Researcher: The target is a DUF4265 domain-containing protein from an unclassified Roseburia, or possibly one domain of it: MKQQSKPKKSKKENNHMPGDWLYFAPENVTVRHIFDVLTNANDDTITASYEVEIWENAGVLEVGLSDGATLDIEQTEIPAKDEITAAFAKEHGCECVFLVTIKPEEFDIAKNAMQKIVASLGGLFCGDTEDFTPVL

The starting design is a 66-residue minibinder: MSELELLLLRAVEFFARKRGLEGKPMEINIEVLEYDPDERTLRVRIEIEADGRTYREDVEYRRVRQ

Here is the predicted structure of the unmutated complex.
């Protein structure tokens, strides 16, 4: 997982896709529900062989194609002081939030997986940016 | 390090992070409830004592290749 340790964002990164993403989900969506969507035997959305690992109750799910996670999904909490994120979730009827980290060189595969998750479970998948863009 | 030991370390790491305990002194007790390496499943009971509190939870791990 790539970590953002610097205190200030670079102004020279205009037009770049965000590095971290969010999945806002309806009430009661868990990593087990996401796991079940991704491991459906009749699913051909992801064309490459991959592994799905889940730590249920710890709220972590990882999808891997090679020597690292292509897609890392972790259930998290909206901080009580983050009124903007809370309002956005409420506006879209969502009560669960997951931090989604994507390996940049495998973005198309991860995006397709997230689109399947949203299609099956509801919610929206968006950038972890001030205005939650882009929505994919 | 064995596969089981690696999975246990990951489970503890994720549990501690979920509870906001990272970087704190902890006493950790682990009980393996079920482990099936052929089916790639693990169920573990984790107890963490930190900050005068006890946190206890079962964590389930699964791995499936598509």
């Amino acid at each position: 997982m790539k970590q953002q340790s610097k205190p200030k964002k670079s102004k020279k990164e205009n037009n770049h896709m965000p590095g971290d993403w969010l999945y806002f989900a309806p009430e009661n969506v868990t990593v087990r529900h996401i796991f079940d969507v991704l491991t459906n035997a009749n699913d051909d959305t992801i064309t490459a062989s991959y592994e799905v690992e889940i730590w249920e109750n710890a709220g972590v799910l990882e999808v891997g194609l090679s020597d690292g996670a292509t897609l890392d999904i972790e259930q998290t909490e909206i901080p009580a002081k983050d009124e903007i994120t809370a309002a956005f979730a409420k506006e879209h009827g969502c009560e669960c939030v997951f931090l989604v980290t994507i390996k940049p060189e495998e973005f198309d595969i991860a995006k397709n997986a997230m689109q399947k998750i949203v299609a099956s479970l509801g919610g929206l998948f968006c950038g972890d940016t001030e205005d939650f863009t882009p929505v994919l | 390090m064995s596969e089981l030991e690696l999975l246990l370390l990951r489970a503890v790491e994720f549990f501690a992070r979920k509870r906001g305990l990272e970087g704190k002194p902890m006493e950790i007790n682990i009980e393996v409830l079920e482990y099936d390496p052929d089916e790639r499943t693990l169920r573990v009971r984790i107890e963490i004592e930190a900050d005068g509190r006890t946190y206890r939870e079962d964590v389930e791990y699964r791995r499936v290749r598509q």

Where does it sit on the target?

Modeller: Its third strand runs alongside a target strand, making backbone hydrogen bonds with the target's Tyr50, Val52, Ile54 and Glu56. That binder strand and the binder's first helix both cover the target's Trp55. Nearby, the target offers acidic Glu51, Glu53, Glu62 and Glu74, and a helix bearing Phe35 and Thr39. Every structure here, and every gain, loss or tie, is a computational estimate rather than a measurement.

Researcher: What happens on changing the binder's Tyr61 to Glu, in the third strand?

Modeller: The mutant greatly underperforms the start in silico. Tyr61 lies against the target's Glu53 and Trp55 and hydrogen-bonds to Glu53; with glutamate, no reliable complex is predicted. Losing the ring and placing a negative charge beside Glu53 probably both hurt.

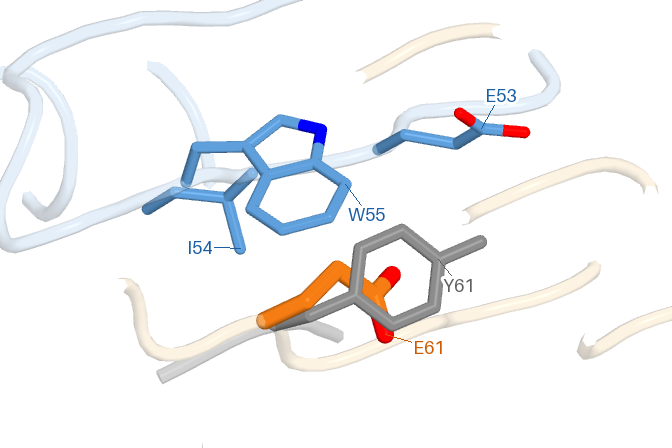
Tyr61 to Glu, with the old side chain gray, the new one orange, and the target's Glu53, Ile54 and Trp55 blue. Here and below, any dashes link polar atoms that lie close in one sampled model; some don't hold up in repeat predictions, and the text doesn't count them.

Researcher: What about Phe14 to Arg in the binder's first helix, with Val64 to Ala in its third strand?

Modeller: That pair underperforms the start by a wide margin in silico. Phe14 covers the target's Trp55 and Val60, while Val64 rests on its Phe35 and Thr39. The mutant cannot be placed with confidence. Both swaps remove hydrophobic surface, so either could be responsible.

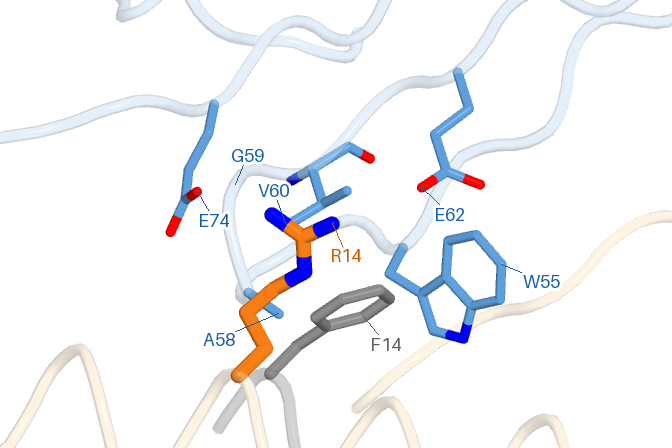
Phe14 to Arg, overlaid on the earlier pose, near the target's Trp55, Val60 and Glu62.

Researcher: And the binder's Glu60 to Lys together with Val64 to Trp?

Modeller: In silico it heavily underperforms the start, with no dependable pose. Glu60 pairs its backbone with the target's Glu56 despite their like charges, so lysine looks reasonable. Tryptophan may be too bulky for valine's place against the target's Phe35 and Thr39, but the swaps aren't separated.

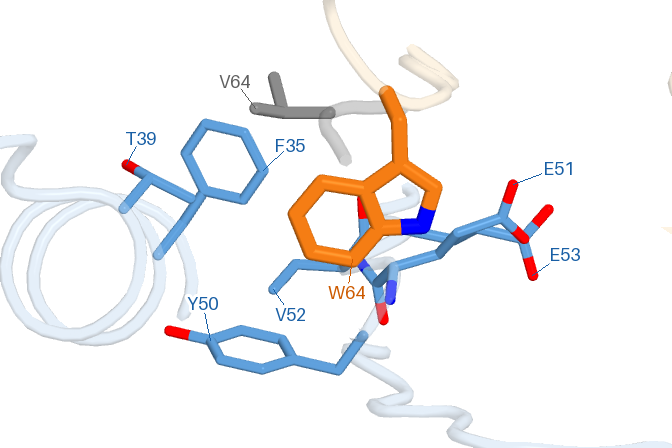
Val64 to Trp, overlaid on the earlier pose, beside the target's Phe35, Thr39 and Val52.

Researcher: How do Phe14 to Pro and Phe15 to Tyr fare together in the binder's helix?

Modeller: They sharply underperform the start in silico, and the binder's placement becomes uncertain. Phe15 only grazes the target's Ala58, whereas Phe14 sits on its Trp55 and Val60. Proline removes that ring and tends to break helices, making it the likelier cause, though an unproven one.

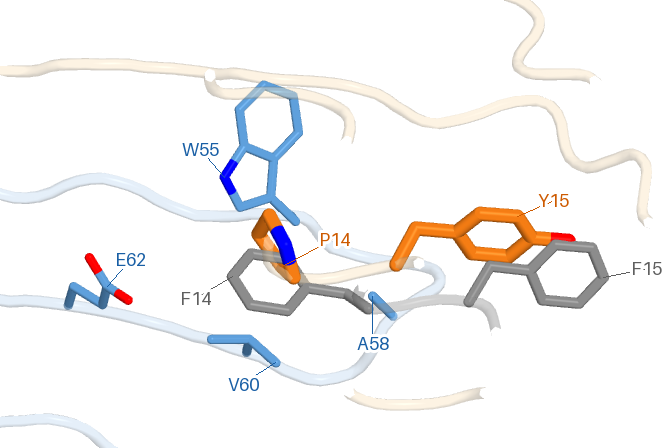
Phe14 to Pro and Phe15 to Tyr, with the target's Trp55, Ala58 and Val60.

Researcher: What does Leu7 to Asn do, earlier in that helix?

Modeller: It underperforms the start severely in silico. Leu7 only brushes the target's Trp55, yet the mutant has no convincing pose. So light a contact doesn't explain the drop. Asparagine is polar and a poor helix former, so it may unsettle the binder itself.

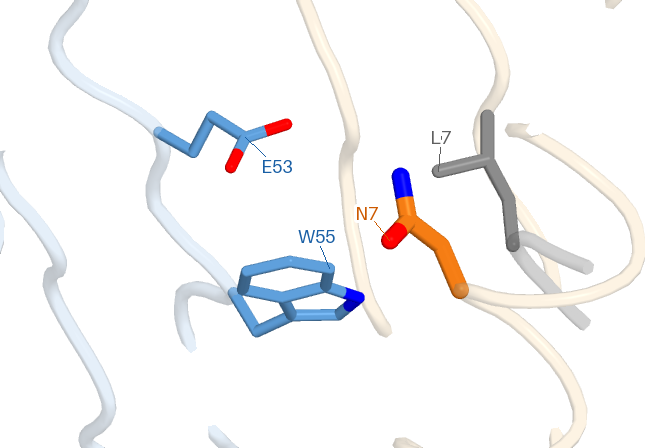
Leu7 to Asn, overlaid on the earlier pose, near the target's Glu53 and Trp55.

Researcher: Suppose the binder takes Arg10 to Lys and Ala11 to Arg.

Modeller: The result greatly underperforms the start in silico, with no trustworthy arrangement. Arg10 lies on the target's Trp55 and forms a salt bridge with its Glu62, and Ala11 just reaches Trp55. Lysine keeps the charge but lacks arginine's flat end, while a long side chain at 11 may crowd the ring. Either could matter.

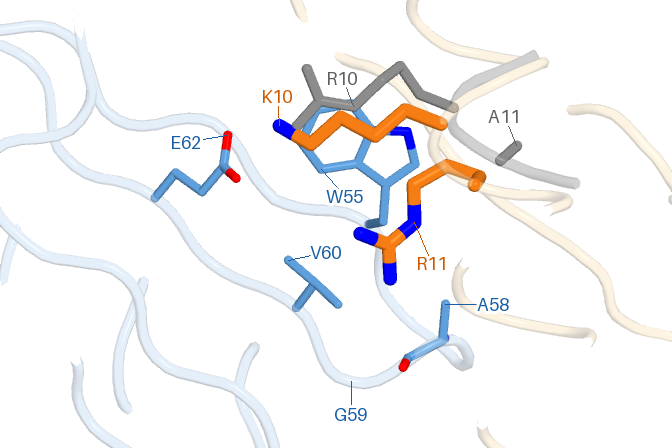
Arg10 to Lys and Ala11 to Arg, overlaid on the earlier pose, by the target's Trp55, Val60 and Glu62.

Researcher: And the binder's Phe14 to Arg alone?

Modeller: By itself it underperforms the start by a large margin in silico, again without a reliable pose. This swap is therefore damaging enough without Val64 to Ala, whose own effect stays unknown. The target's Trp55 and Val60 seem to need a nonpolar partner here, despite the acids nearby.

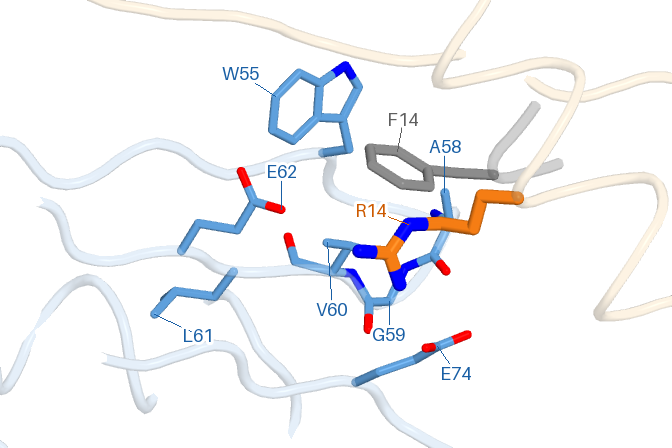
Phe14 to Arg, overlaid on the earlier pose, with the target's Trp55, Val60, Glu62 and Glu74.

Researcher: What about the binder's Tyr61 to Leu?

Modeller: Leucine heavily underperforms the starting tyrosine in silico, leaving the complex uncertain. It adds no charge, so repulsion is probably not the whole story for glutamate at this position. Both replacements lack an aromatic face for the target's Trp55 and a hydrogen-bond donor for its Glu53.

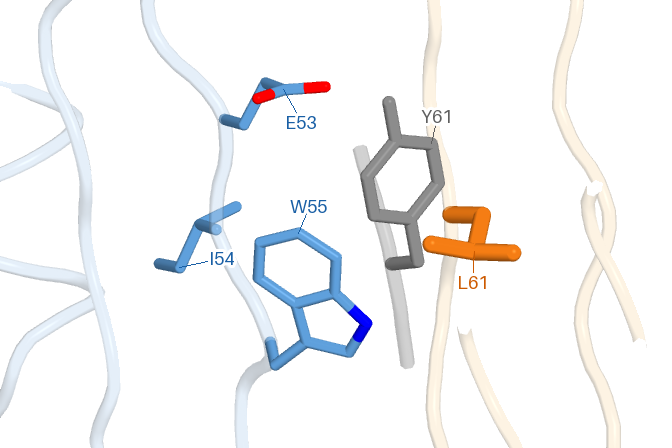
Tyr61 to Leu, overlaid on the earlier pose, beside the target's Glu53, Ile54 and Trp55.

Researcher: How does the binder do with Phe14 to Leu and Tyr61 to Trp?

Modeller: This mutant outperforms the start in silico and becomes the best design so far, so both swaps carry forward. Leu14 still covers the target's Trp55, and meets Ala58 where phenylalanine met Val60. Trp61 preserves the packing against the target's Glu53 and Trp55 and the hydrogen bond to Glu53, consistent with a need for a ring that bears a donor. The binder's Arg63 also gains a salt bridge to Glu53. Neither swap can take the credit alone.

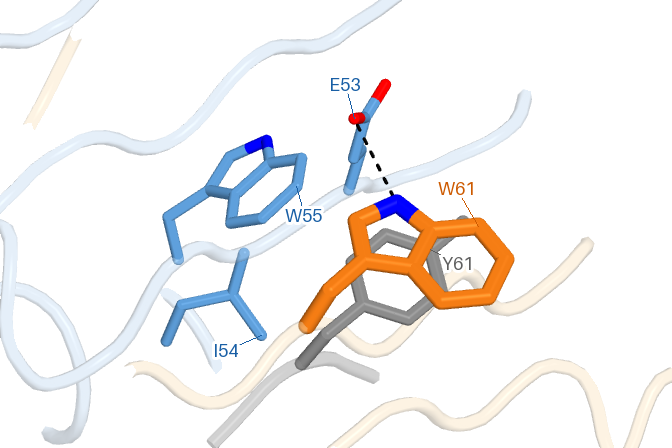
Tyr61 to Trp, with the target's Glu53, Ile54 and Trp55.

Researcher: From there, what does Arg19 to Glu do in the binder's first helix?

Modeller: In silico it greatly underperforms the best design so far. Neither residue holds a steady contact with the target, but the binder shifts. Its Leu7 and Arg10 leave the target's Trp55, and its Leu14 leaves Ala58. Instead, its Phe15 and Glu57 meet Trp55, and Arg10 bridges to the target's Glu53. The effect looks indirect, perhaps because added negative charge suits this acidic site poorly.

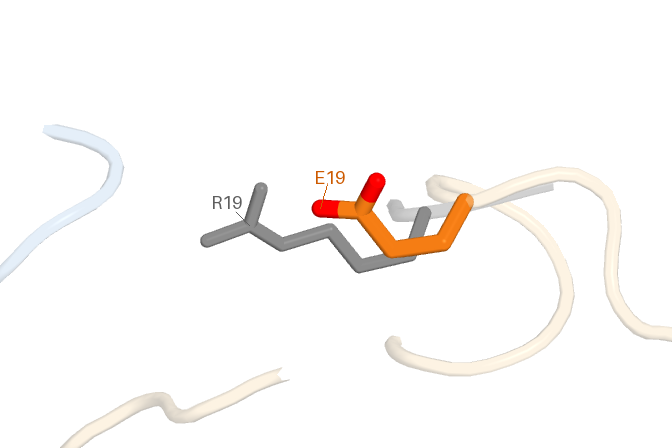
Arg19 to Glu, with the old binder overlaid on the new pose and no target residue close enough to draw.

Researcher: And Pro37 to Ala, in a binder loop?

Modeller: It roughly ties with the best design so far in silico and isn't kept. Neither proline nor alanine has lasting contact with the target, and the loop apparently tolerates losing proline's rigidity.

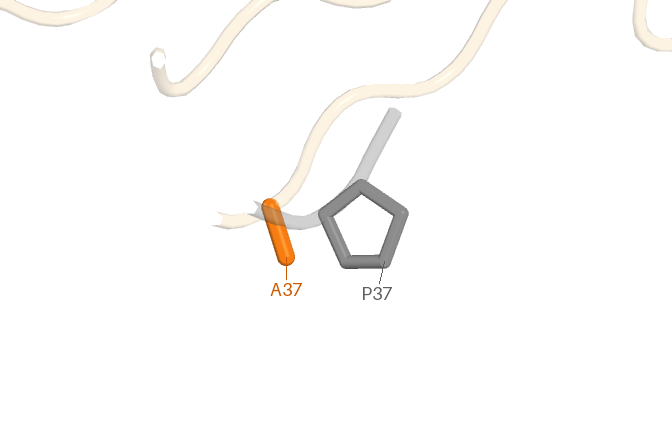
Pro37 to Ala, with no target residue near enough to show.

Researcher: What about Lys18 to Glu, in the binder's first helix?

Modeller: That swap sharply underperforms the best design so far in silico. Lys18 hydrogen-bonds to the backbone of the target's Asn57, whereas glutamate, which cannot donate that bond, only skims Asn57 and Ala58. The binder also loses Arg40's salt bridge and Arg65's packing with the target's Glu51, and Trp61's hydrogen bond to Glu53. The lysine may help hold the wider interface in position.

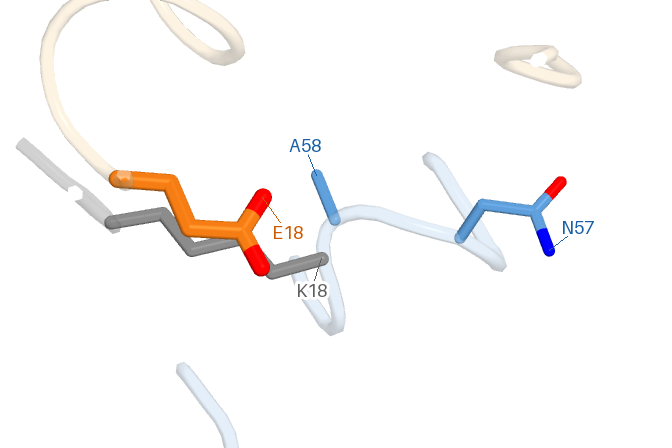
Lys18 to Glu, next to the target's Asn57 and Ala58.

Researcher: What if Lys18 to Glu comes with the binder's Glu60 to Arg?

Modeller: Together they underperform the best design so far by a long way in silico, with no credible pose. Arginine could in principle relieve the repulsion between Glu60 and the target's Glu56, but it doesn't rescue Lys18 to Glu. Its own effect remains unresolved.

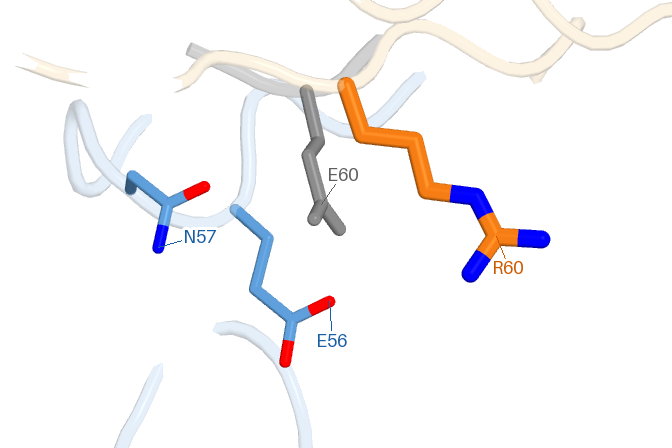
Glu60 to Arg, overlaid on the earlier pose, near the target's Glu56 and Asn57.

Researcher: How about Arg17 to Glu in the binder's helix, with Arg63 to Tyr in its third strand?

Modeller: The mutant severely underperforms the best design so far in silico and can't be positioned reliably. Arg17 forms a salt bridge with the target's Glu74, and Arg63 with its Glu51 and Glu53. Neither replacement can make those charge pairs, a plausible cause, although each swap's share is unknown.

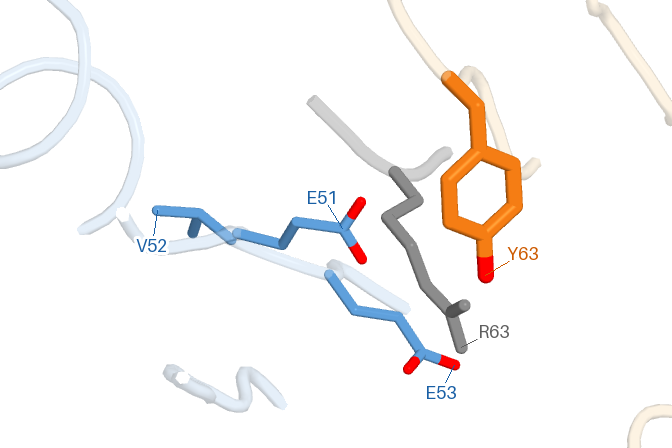
Arg63 to Tyr, overlaid on the earlier pose, beside the target's Glu51, Val52 and Glu53.

Researcher: And Arg62 to Phe, in the same binder strand?

Modeller: Against the best design so far, it greatly underperforms in silico. Arg62 leans on the target's Phe35 and pairs its backbone with the target's Ile54. Phenylalanine could seemingly do both, yet no dependable complex emerges, so the contacts don't explain this. Losing positive charge may contribute.

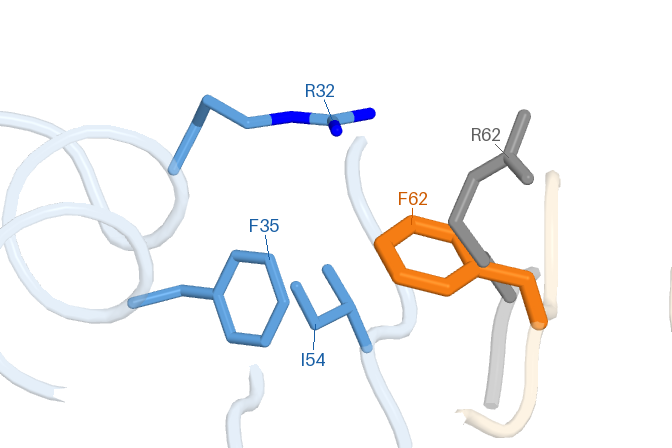
Arg62 to Phe, with the target's Arg32, Phe35 and Ile54.

Researcher: What does Val59 to Ile do, also in that strand?

Modeller: Isoleucine outperforms valine in silico, making this mutant the best design so far. Both residues rest against the target's Trp55. The extra carbon may fill the space beside the ring more snugly, while keeping the branched shape that suits a strand.

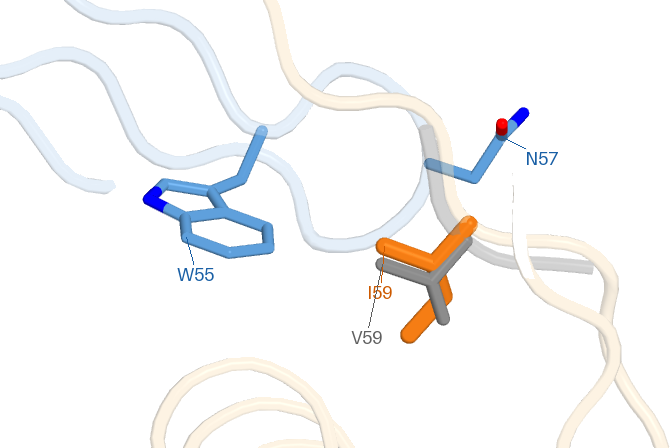
Val59 to Ile, beside the target's Trp55 and Asn57.

Researcher: With Ile59 kept, what about the binder's Arg10 to Gln and Asp58 to Ser?

Modeller: The pair underperforms the best design so far in silico. Gln10 stays against the target's Trp55 but loses the salt bridge to Glu62, and the binder's Leu14 loses a contact it had with the target's Val60. Position 58, in the third strand, only grazes the target's Asn57 either way. The missing salt bridge is the likelier cause, though it isn't isolated.

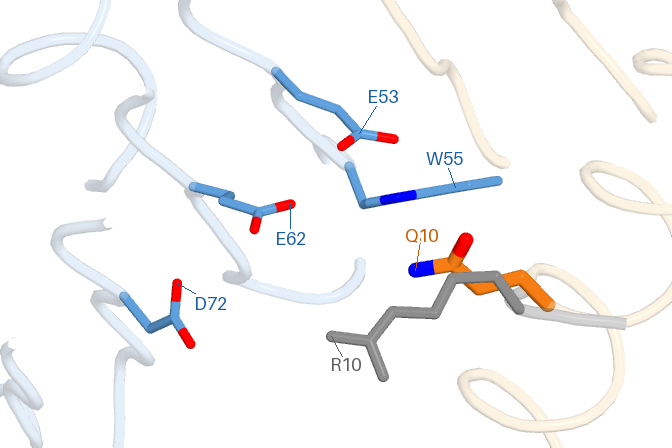
Arg10 to Gln, with the target's Glu53, Trp55, Glu62 and Asp72.

Researcher: Which design comes out best overall?

Modeller: The one carrying Phe14 to Leu, Val59 to Ile and Tyr61 to Trp, which far outperforms the start in silico and has a confidently predicted interface: MSELELLLLRAVELFARKRGLEGKPMEINIEVLEYDPDERTLRVRIEIEADGRTYREDIEWRRVRQ

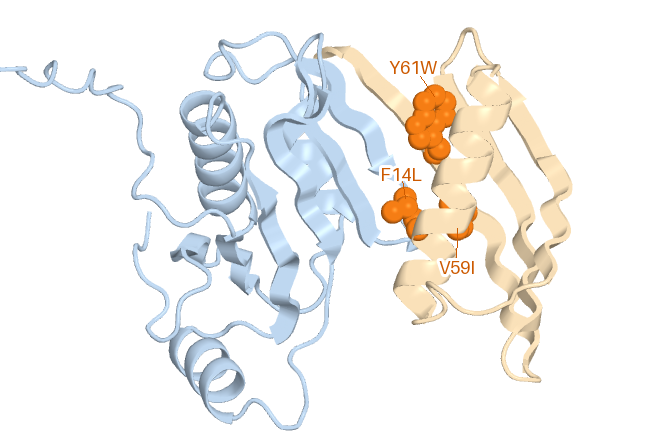
The whole final complex, with the target pale blue, the binder pale orange, and side chains that differ from the start as orange spheres.

Researcher: So what does this target want from a binder?

Modeller: The predictions favor a strand paired with the target's backbone through binder positions 60, 62, 64 and 66, plus close packing around the target's Trp55. In the binder, that packing comes from nonpolar Leu7, Ala11, Leu14 and Ile59, and from an aromatic residue at 61 that can also donate a hydrogen bond to the target's Glu53. The binder's Arg62 and Val64 cover the target's Phe35.

Around that core, they favor positive side chains. The binder's Arg10 pairs with the target's Glu62, Arg17 with Glu74, Arg63 with Glu51 and Glu53, and Arg40 and Arg65 with Glu51, while Lys18 reaches the backbone of the target's Asn57.

They disfavor glutamate at binder positions 18 and 19, arginine at 14, asparagine at 7, phenylalanine at 62, and losing the ring at 61. Proline in the helix, resizing Val64 and replacing the arginines at 10, 17 or 63 also look risky, though that evidence comes only from combined swaps.